# Substitutions in an antibody Fv against bacterial acyl carrier protein

Target, bacterial acyl carrier protein: MTEEMIRKVLERNGRLLTPATELAADADLYRAGLSSQASVSVMLALEESFDIEFPDQLLRKSTFASIDAIRAALTELGVE

Starting Fv, numbered sequentially along each chain: VH: EVQLVQSGAEVKKPGASVKVSCKASGYTFDDYIMHWVRQAPGQGLEWIGGIIAWAGYIFYRRKFQGRVTMTADTSTSTVYMELSSLRSEDTAVYYCARTLLASEKGLDYWGQGTLVTVSS VL: DVQVTQSPSSLSASVGDRVTITCRSSQSVTGKAGKNQLSWYLHKPGKAPQLLIYEVSNRASGVPDRFSGSGSGTDFTLTISSLQPEDFATYYCQQNQIRLITFGQGTKVEIK

The two are predicted to dock like this:
């Protein structure tokens, strides 16, 4: 499942204050402790996990603001 | 109004480094990529690399890896590009230029350019 | 690695002429997130480059309607319908593909 994989990537790379399995899909990840540096680590891990490359227009701060935002970006790239 | 203001001309000797600044104003700095493009005398435009301002994420043309670094200072809306181990073929006008992350509209605003001269 | 080749390298024209410059990319970008990210720029000595066209055919703000862009796949065209004195310059096409920008070598438009 795409959301399940997103939560695994966040758990491994996000350095969040709350377990990624416990976050609501619309929860603000930056408030949950996601730093700019961790955001880059999450981005790279998402690219590897889904075998994609984020285009420049999706590398905005808002793309990584929530699990829902990440899912929407992946859907735009054709990931289920 | 959008402005990109670059630091002044530099004269350097081979082997030295140069650091060029680009101060942005009139827009939300974090929503953009800042790119660096140069033009050597008699040559076309050559892309060097870029930085995603909010993330500090840097990417370079392969030929410049190891010689180019970039930083962004979001508190001053300023991007810096530093080129090391300078050679005479690095003599060029260096431009900063931005593009919007959300819907890439090309390099819509450019700095005035910074002449870097490398001479023995 | 994307290569972008312009044709011609230079041309001579008169005020009022229709000018056509072509740009060929070695790769096409298609998909929901990836549009054809091809832009055209005007560059005069001593000035910064000026964006004319983005995303193949969209005129940038303030660009006269005598400038138009077209194309798809790997072949793209900039047309100046009636050349004006201020249009004598070097023109560059530019492709952006996932954190990689590539400029064509340029087309110099000179007074005949």

All structures and effects on binding were computed rather than measured, with each outcome reflecting how a structure prediction model rated the interface.

## Trial 1: heavy-chain E104P

Heavy-chain E104P made a poorer predicted binder than the starting design, which remained the baseline. This CDR-H3 glutamate had no consistent contact with the target, and the variant could not be placed reliably. Lost contacts did not explain the result, though proline may have restricted the loop's shape.

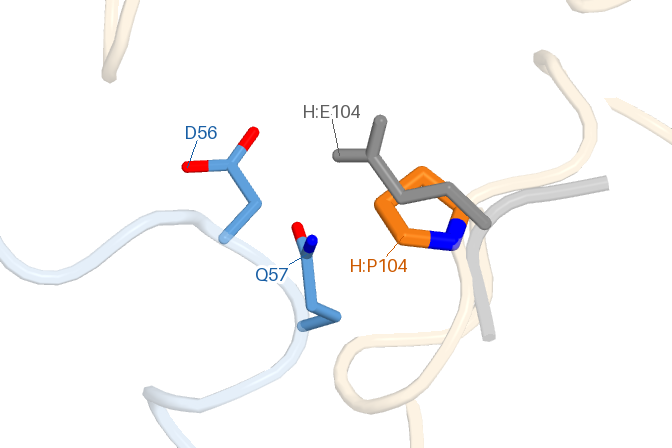
Heavy-chain E104P, with the old side chain in gray, the new one in orange, and target D56 and Q57 in blue. Throughout, dashed lines are the polar contacts of just the one model drawn; a bond that most other predictions lack is treated as absent in the text.

## Trial 2: light-chain A33K

With light-chain A33K, predicted affinity fell. The alanine, in CDR-L1, made no lasting target contact, and the lysine variant had no dependable pose. A long, charged side chain may have fitted poorly here.

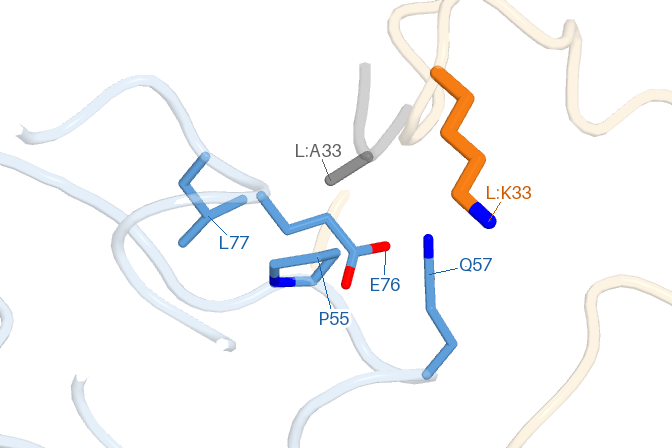
Light-chain A33K laid onto the baseline pose, with target P55, Q57, E76 and L77.

## Trial 3: heavy-chain W54L

Heavy-chain W54L was predicted to bind far more weakly. The CDR-H2 tryptophan lay against target S39, R60, K61 and F64, hydrogen-bonded to the backbone of target L59, and bonded through its own backbone to target S36. The variant's placement was uncertain. Leucine lacks both the broad ring and its NH donor, so it probably could not fill this site.

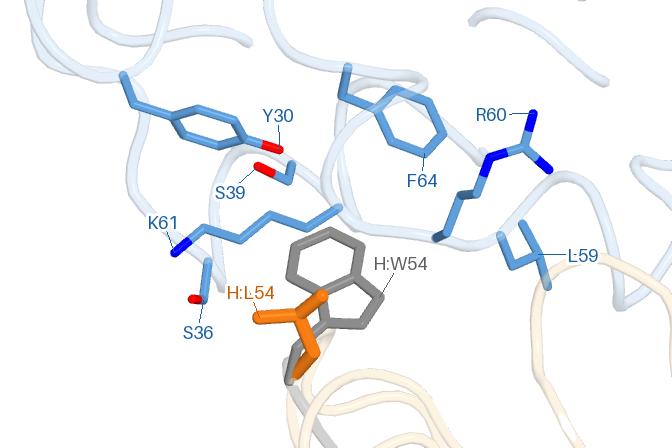
Heavy-chain W54L laid onto the baseline pose, with target S36, S39, L59, R60, K61 and F64.

## Trial 4: heavy-chain E104R + light-chain I98F

Heavy-chain E104R + light-chain I98F was inferior by the score. The first substitution reversed a charge that had no steady target partner. The second put a ring in CDR-L3, where isoleucine had rested against target E53 and P55. No reliable complex emerged, and the two effects could not be separated.

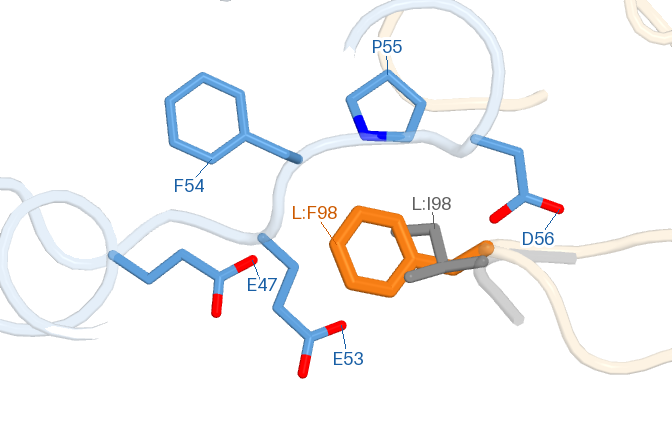
Light-chain I98F laid onto the baseline pose, with target E47, E53, F54, P55 and D56.

## Trial 5: heavy-chain I52V + light-chain R99L

For heavy-chain I52V + light-chain R99L, predicted binding was weaker. The CDR-H2 isoleucine had touched target L59. The CDR-L3 arginine also touched it, formed a salt bridge with target E47, hydrogen-bonded to the backbone of target F54, and bonded through its own backbone to target D56. The variant's pose was unresolved, but leucine could supply neither arginine's charge nor its side-chain hydrogen bonds.

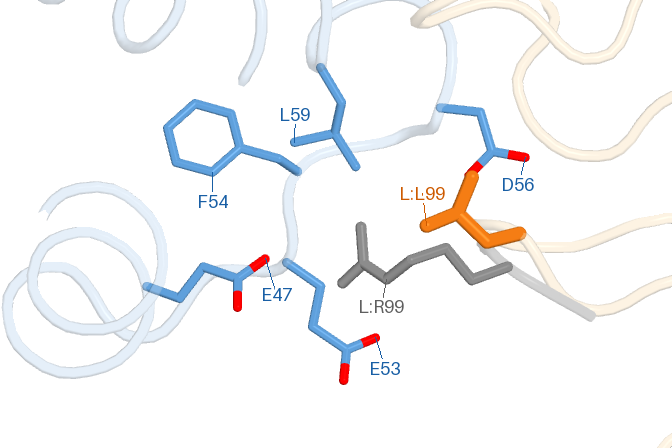
Light-chain R99L laid onto the baseline pose, with target E47, E53, F54, D56 and L59.

## Trial 6: heavy-chain I52V

Heavy-chain I52V alone gave a better predicted binder and became the baseline. Valine, one carbon smaller but still branched and hydrophobic, met target L59 as isoleucine had, so the contacts did not explain the gain. The result pointed to light-chain R99L as the harmful substitution in trial 5.

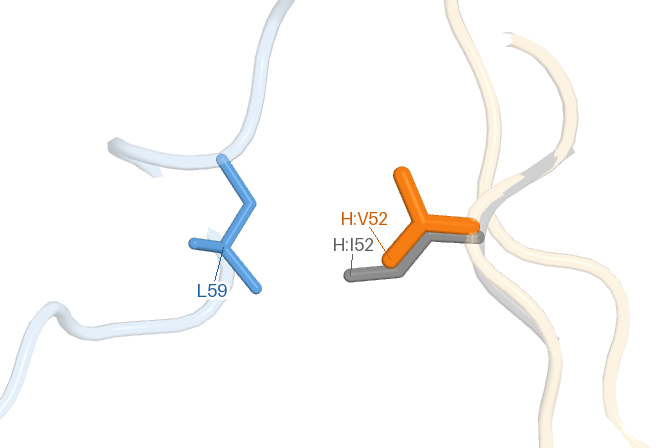
Heavy-chain I52V beside target L59.

## Trial 7: heavy-chain L101G + A102L

Heavy-chain L101G + A102L, both in CDR-H3, lowered predicted affinity. Leucine at 101 had leaned on target L59 and R60, whereas glycine made no steady contact. At 102, alanine had grazed target Q57 and R60, and the new leucine settled against R60. The backbone hydrogen bond from light-chain R99 to target D56 also disappeared. Moving the leucine along the loop apparently did not replace its original packing.

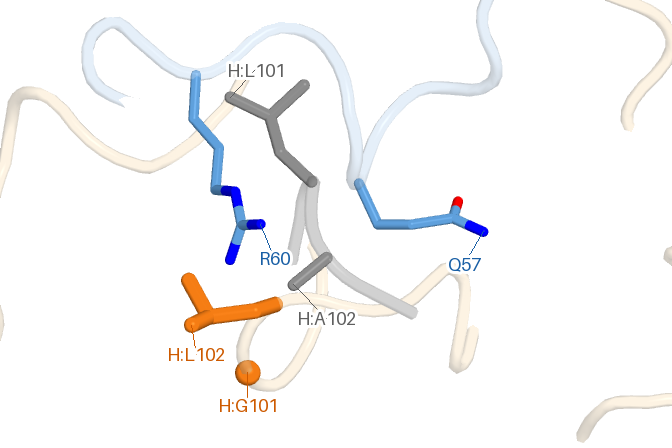
Heavy-chain L101G + A102L with target Q57 and R60, the baseline laid onto the new pose.

## Trial 8: heavy-chain W54M + light-chain A33K

Heavy-chain W54M + light-chain A33K was a far poorer predicted binder, with no trustworthy pose. In this baseline the tryptophan also reached target Y30, while the alanine still lacked a steady contact. Flexible methionine was probably a poor substitute for the flat ring, although the lysine, unfavorable in trial 2, may have contributed.

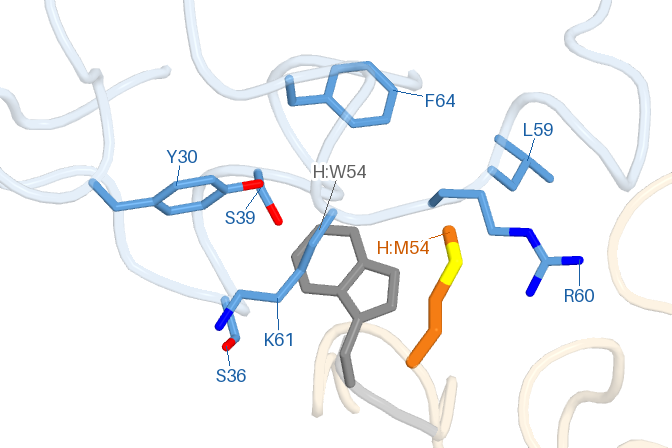
Heavy-chain W54M with target Y30, S36, S39, L59, R60, K61 and F64.

## Trial 9: light-chain R99N

After light-chain R99N, predicted affinity fell sharply. Here the arginine formed salt bridges with target E47 and E53, alongside its hydrogen bonds to target F54 and D56. The variant could not be positioned with confidence. Asparagine is polar, but was presumably too short, and lacked the charge, to engage this acidic patch.

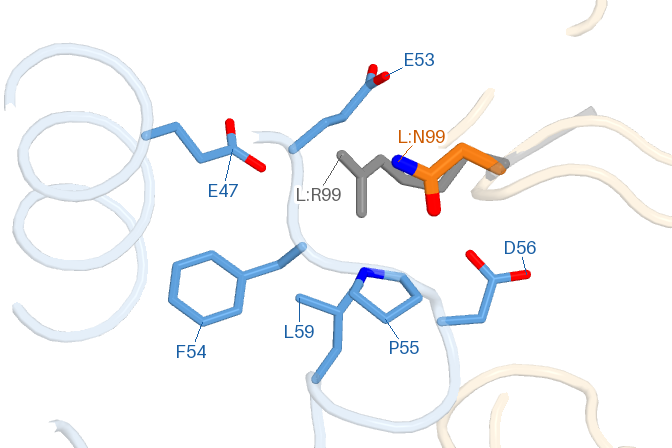
Light-chain R99N laid onto the baseline pose, with target E47, E53, F54 and D56.

## Trial 10: heavy-chain V52D

Heavy-chain V52D made predicted binding much weaker. Valine had sat against target L59, and the aspartate variant yielded no reliable complex. Burying a carboxylate against leucine would strip away its water without offering a polar partner, a likely reason for the loss.

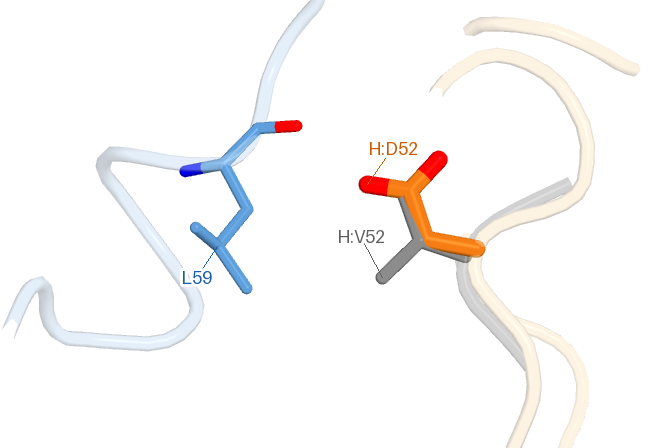
Heavy-chain V52D laid onto the baseline pose, beside target L59.

## Trial 11: light-chain A33Y

Light-chain A33Y was predicted to bind far more tightly and joined heavy-chain I52V in the baseline. Where alanine had made no steady contact, tyrosine packed against target P55 and L77 and hydrogen-bonded to the backbone of target E53. Elsewhere, heavy-chain D31 gained contact with target R60 and a hydrogen bond to the backbone of target K61, and heavy-chain L101 reached target D56. The ring seemed to cover a nonpolar patch that alanine could not reach and lysine did not suit.

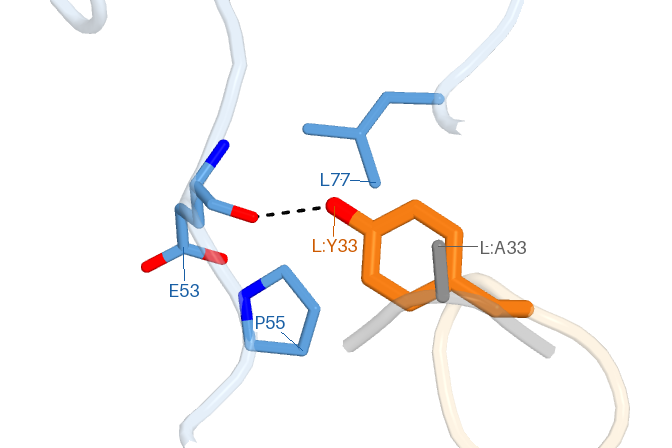
Light-chain A33Y with target E53, P55 and L77, the earlier binder laid onto the new pose.

## Trial 12: heavy-chain D31W + light-chain R99N

Heavy-chain D31W + light-chain R99N was far inferior by the score, and its pose was uncertain. It replaced the CDR-H1 aspartate that met target R60 and K61, and the arginine now salt-bridged to target E47 and D56. Given trial 9, losing the arginine could have sufficed, so the tryptophan's effect remained unknown.

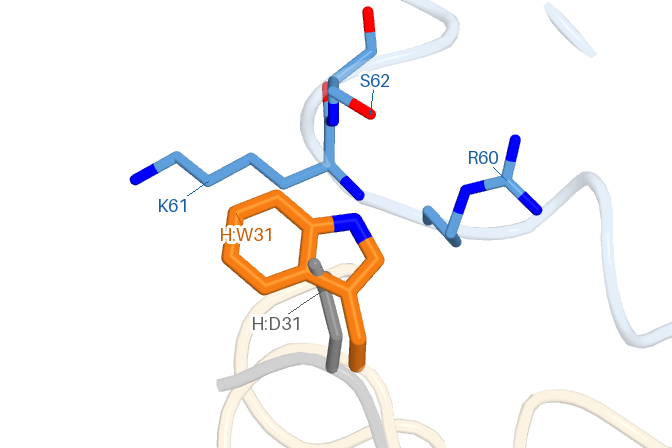
Heavy-chain D31W laid onto the baseline pose, with target R60, K61 and S62.

## Trial 13: light-chain Y33F

With light-chain Y33F, predicted binding was weaker. Phenylalanine stayed on target P55, traded target L77 for Q57 and L58, and made no hydrogen bond to target E53. The heavy-chain contacts gained in trial 11 also vanished. The tyrosine hydroxyl may have helped to position the ring in this baseline.

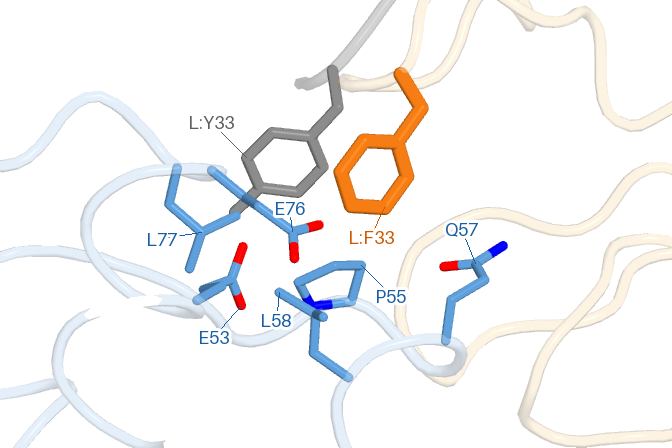
Light-chain Y33F with target E53, P55, Q57, L58, E76 and L77.

## Trial 14: heavy-chain A55S + I58A

Heavy-chain A55S + I58A raised predicted affinity, and both CDR-H2 substitutions entered the baseline. Serine at 55 skimmed target S36 and V40, as alanine had, and also S39. Position 58 had no steady contact before or after. Heavy-chain D31 and L101 lost the contacts gained in trial 11, and heavy-chain E104 came near the like charge of target D56. These changes did not explain the improvement, and neither substitution was tested alone.

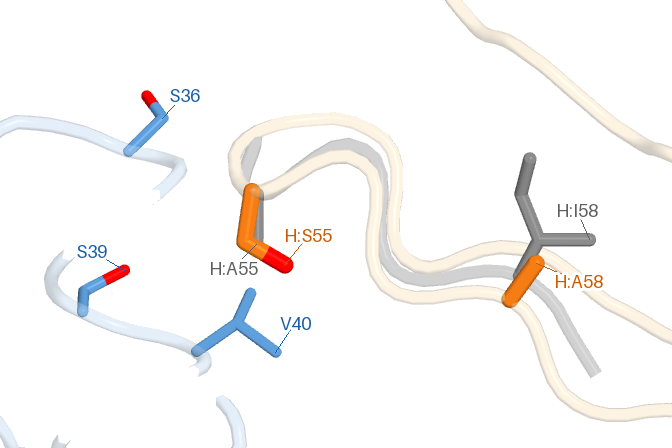
Heavy-chain A55S + I58A with target S36, S39 and V40.

## Trial 15: heavy-chain S55Y + light-chain R99Y

Heavy-chain S55Y + light-chain R99Y produced a much poorer predicted binder that could not be placed reliably. One tyrosine added bulk where serine had only brushed the target. The other replaced the arginine that engaged target E47, F54 and D56. Loss of the salt bridge was a plausible cause, though crowding at heavy-chain 55 could not be excluded.

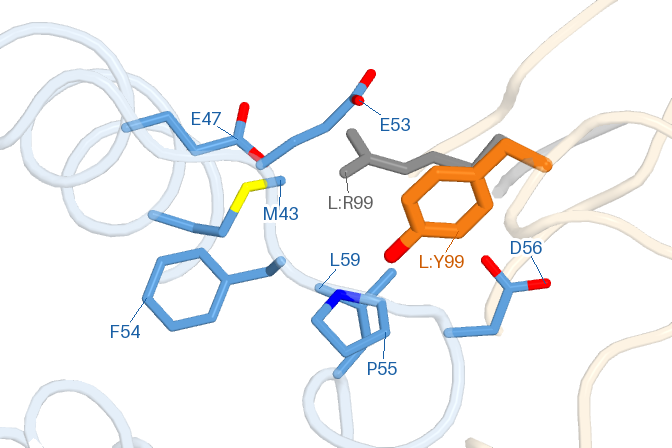
Light-chain R99Y laid onto the baseline pose, with target M43, E47, F54 and D56.

## Trial 16: light-chain K32M

Light-chain K32M caused a steep fall in predicted affinity. The CDR-L1 lysine had only grazed target L77. The variant adopted a different pose, with methionine against target L59, R60 and F64, a surface previously held by heavy-chain W54. The lysine's slight contact did not explain so large a loss, but a hydrophobic replacement may have encouraged the other orientation.

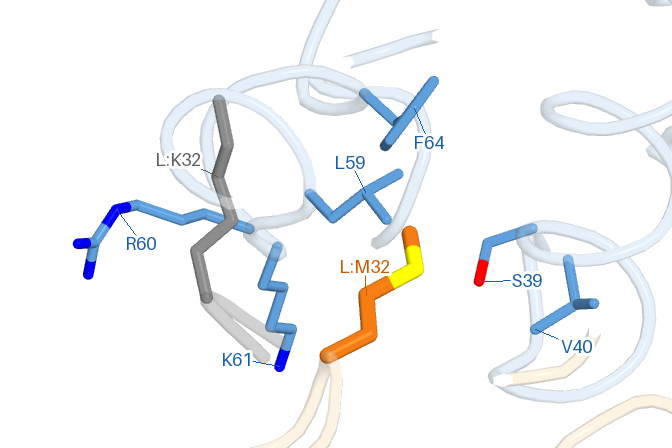
Light-chain K32M with target L59, R60, K61 and F64, the baseline laid onto the new pose.

## Trial 17: light-chain Y33F

Light-chain Y33F, now made on the baseline from trial 14, left predicted binding about the same, and tyrosine was kept. Tyrosine lay against target P55 and E76, and phenylalanine against target P55 and L77. Unlike in trial 13, there was no hydrogen bond to target E53 to lose, which may be why the hydroxyl mattered little.

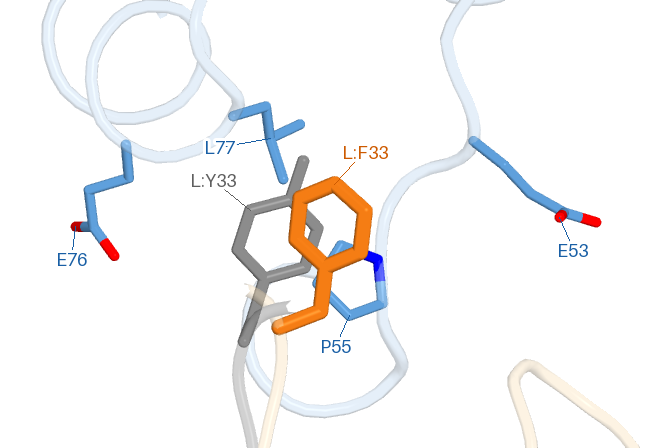
Light-chain Y33F with target E53, P55, E76 and L77.

## Trial 18: light-chain R99N

On the same baseline, light-chain R99N was predicted to bind far more weakly. Asparagine only brushed target E53 and D56, losing the salt bridge to target E47 and the hydrogen bonds to target F54 and D56. Heavy-chain E104 no longer sat near target D56, but any relief of repulsion evidently did not compensate.

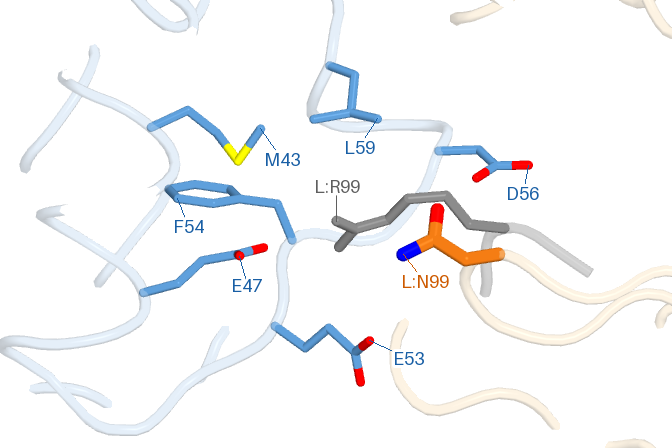
Light-chain R99N with target M43, E47, E53, F54, D56 and L59.

## Heavy-chain I52V + A55S + I58A + light-chain A33Y

The best design carried these four substitutions and was a far better predicted binder than the start, with a confidently modelled interface.

Final sequence: VH: EVQLVQSGAEVKKPGASVKVSCKASGYTFDDYIMHWVRQAPGQGLEWIGGIVAWSGYAFYRRKFQGRVTMTADTSTSTVYMELSSLRSEDTAVYYCARTLLASEKGLDYWGQGTLVTVSS VL: DVQVTQSPSSLSASVGDRVTITCRSSQSVTGKYGKNQLSWYLHKPGKAPQLLIYEVSNRASGVPDRFSGSGSGTDFTLTISSLQPEDFATYYCQQNQIRLITFGQGTKVEIK

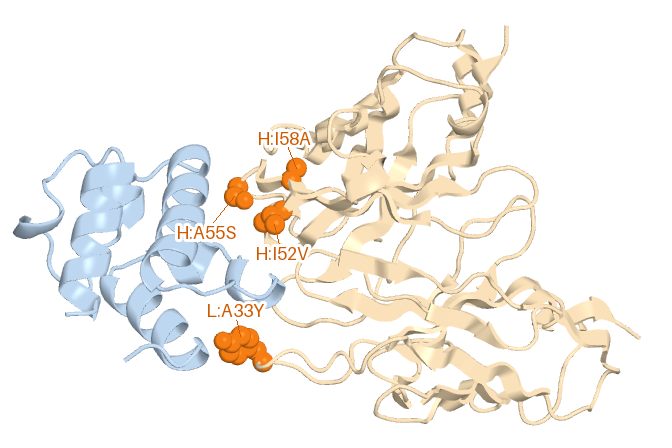
The whole final complex, with the target in pale blue, the binder in pale orange, and side chains that differ from the start as orange spheres.

## What the predictions favored

The predictions favored two anchors. One was tryptophan at heavy-chain 54, spread across target Y30, S39, R60, K61 and F64 and hydrogen-bonded to the backbone of target L59. The other was arginine at light-chain 99, whose long, positive side chain reached target E47 and the backbone of target F54. Every variant that replaced either was a poorer predicted binder.

Around them, the predictions favored an aromatic ring at light-chain 33 over target P55, with tyrosine matching or beating phenylalanine. Target L59 was best served by nonpolar neighbors: valine at heavy-chain 52, and probably leucine at heavy-chain 101. Heavy-chain S55 and A58 helped as a pair, for unclear reasons. Further packing came from heavy-chain I33 on target D56, heavy-chain Y57 on target V40, M43 and L59, and light-chain I98 on target E53 and P55, though none was varied alone.

The predictions argued against aspartate at heavy-chain 52, lysine at light-chain 33, proline at heavy-chain 104 and methionine at light-chain 32. The last three replaced residues with little or no target contact at the time, so a sparse contact was no assurance that a position was free to change.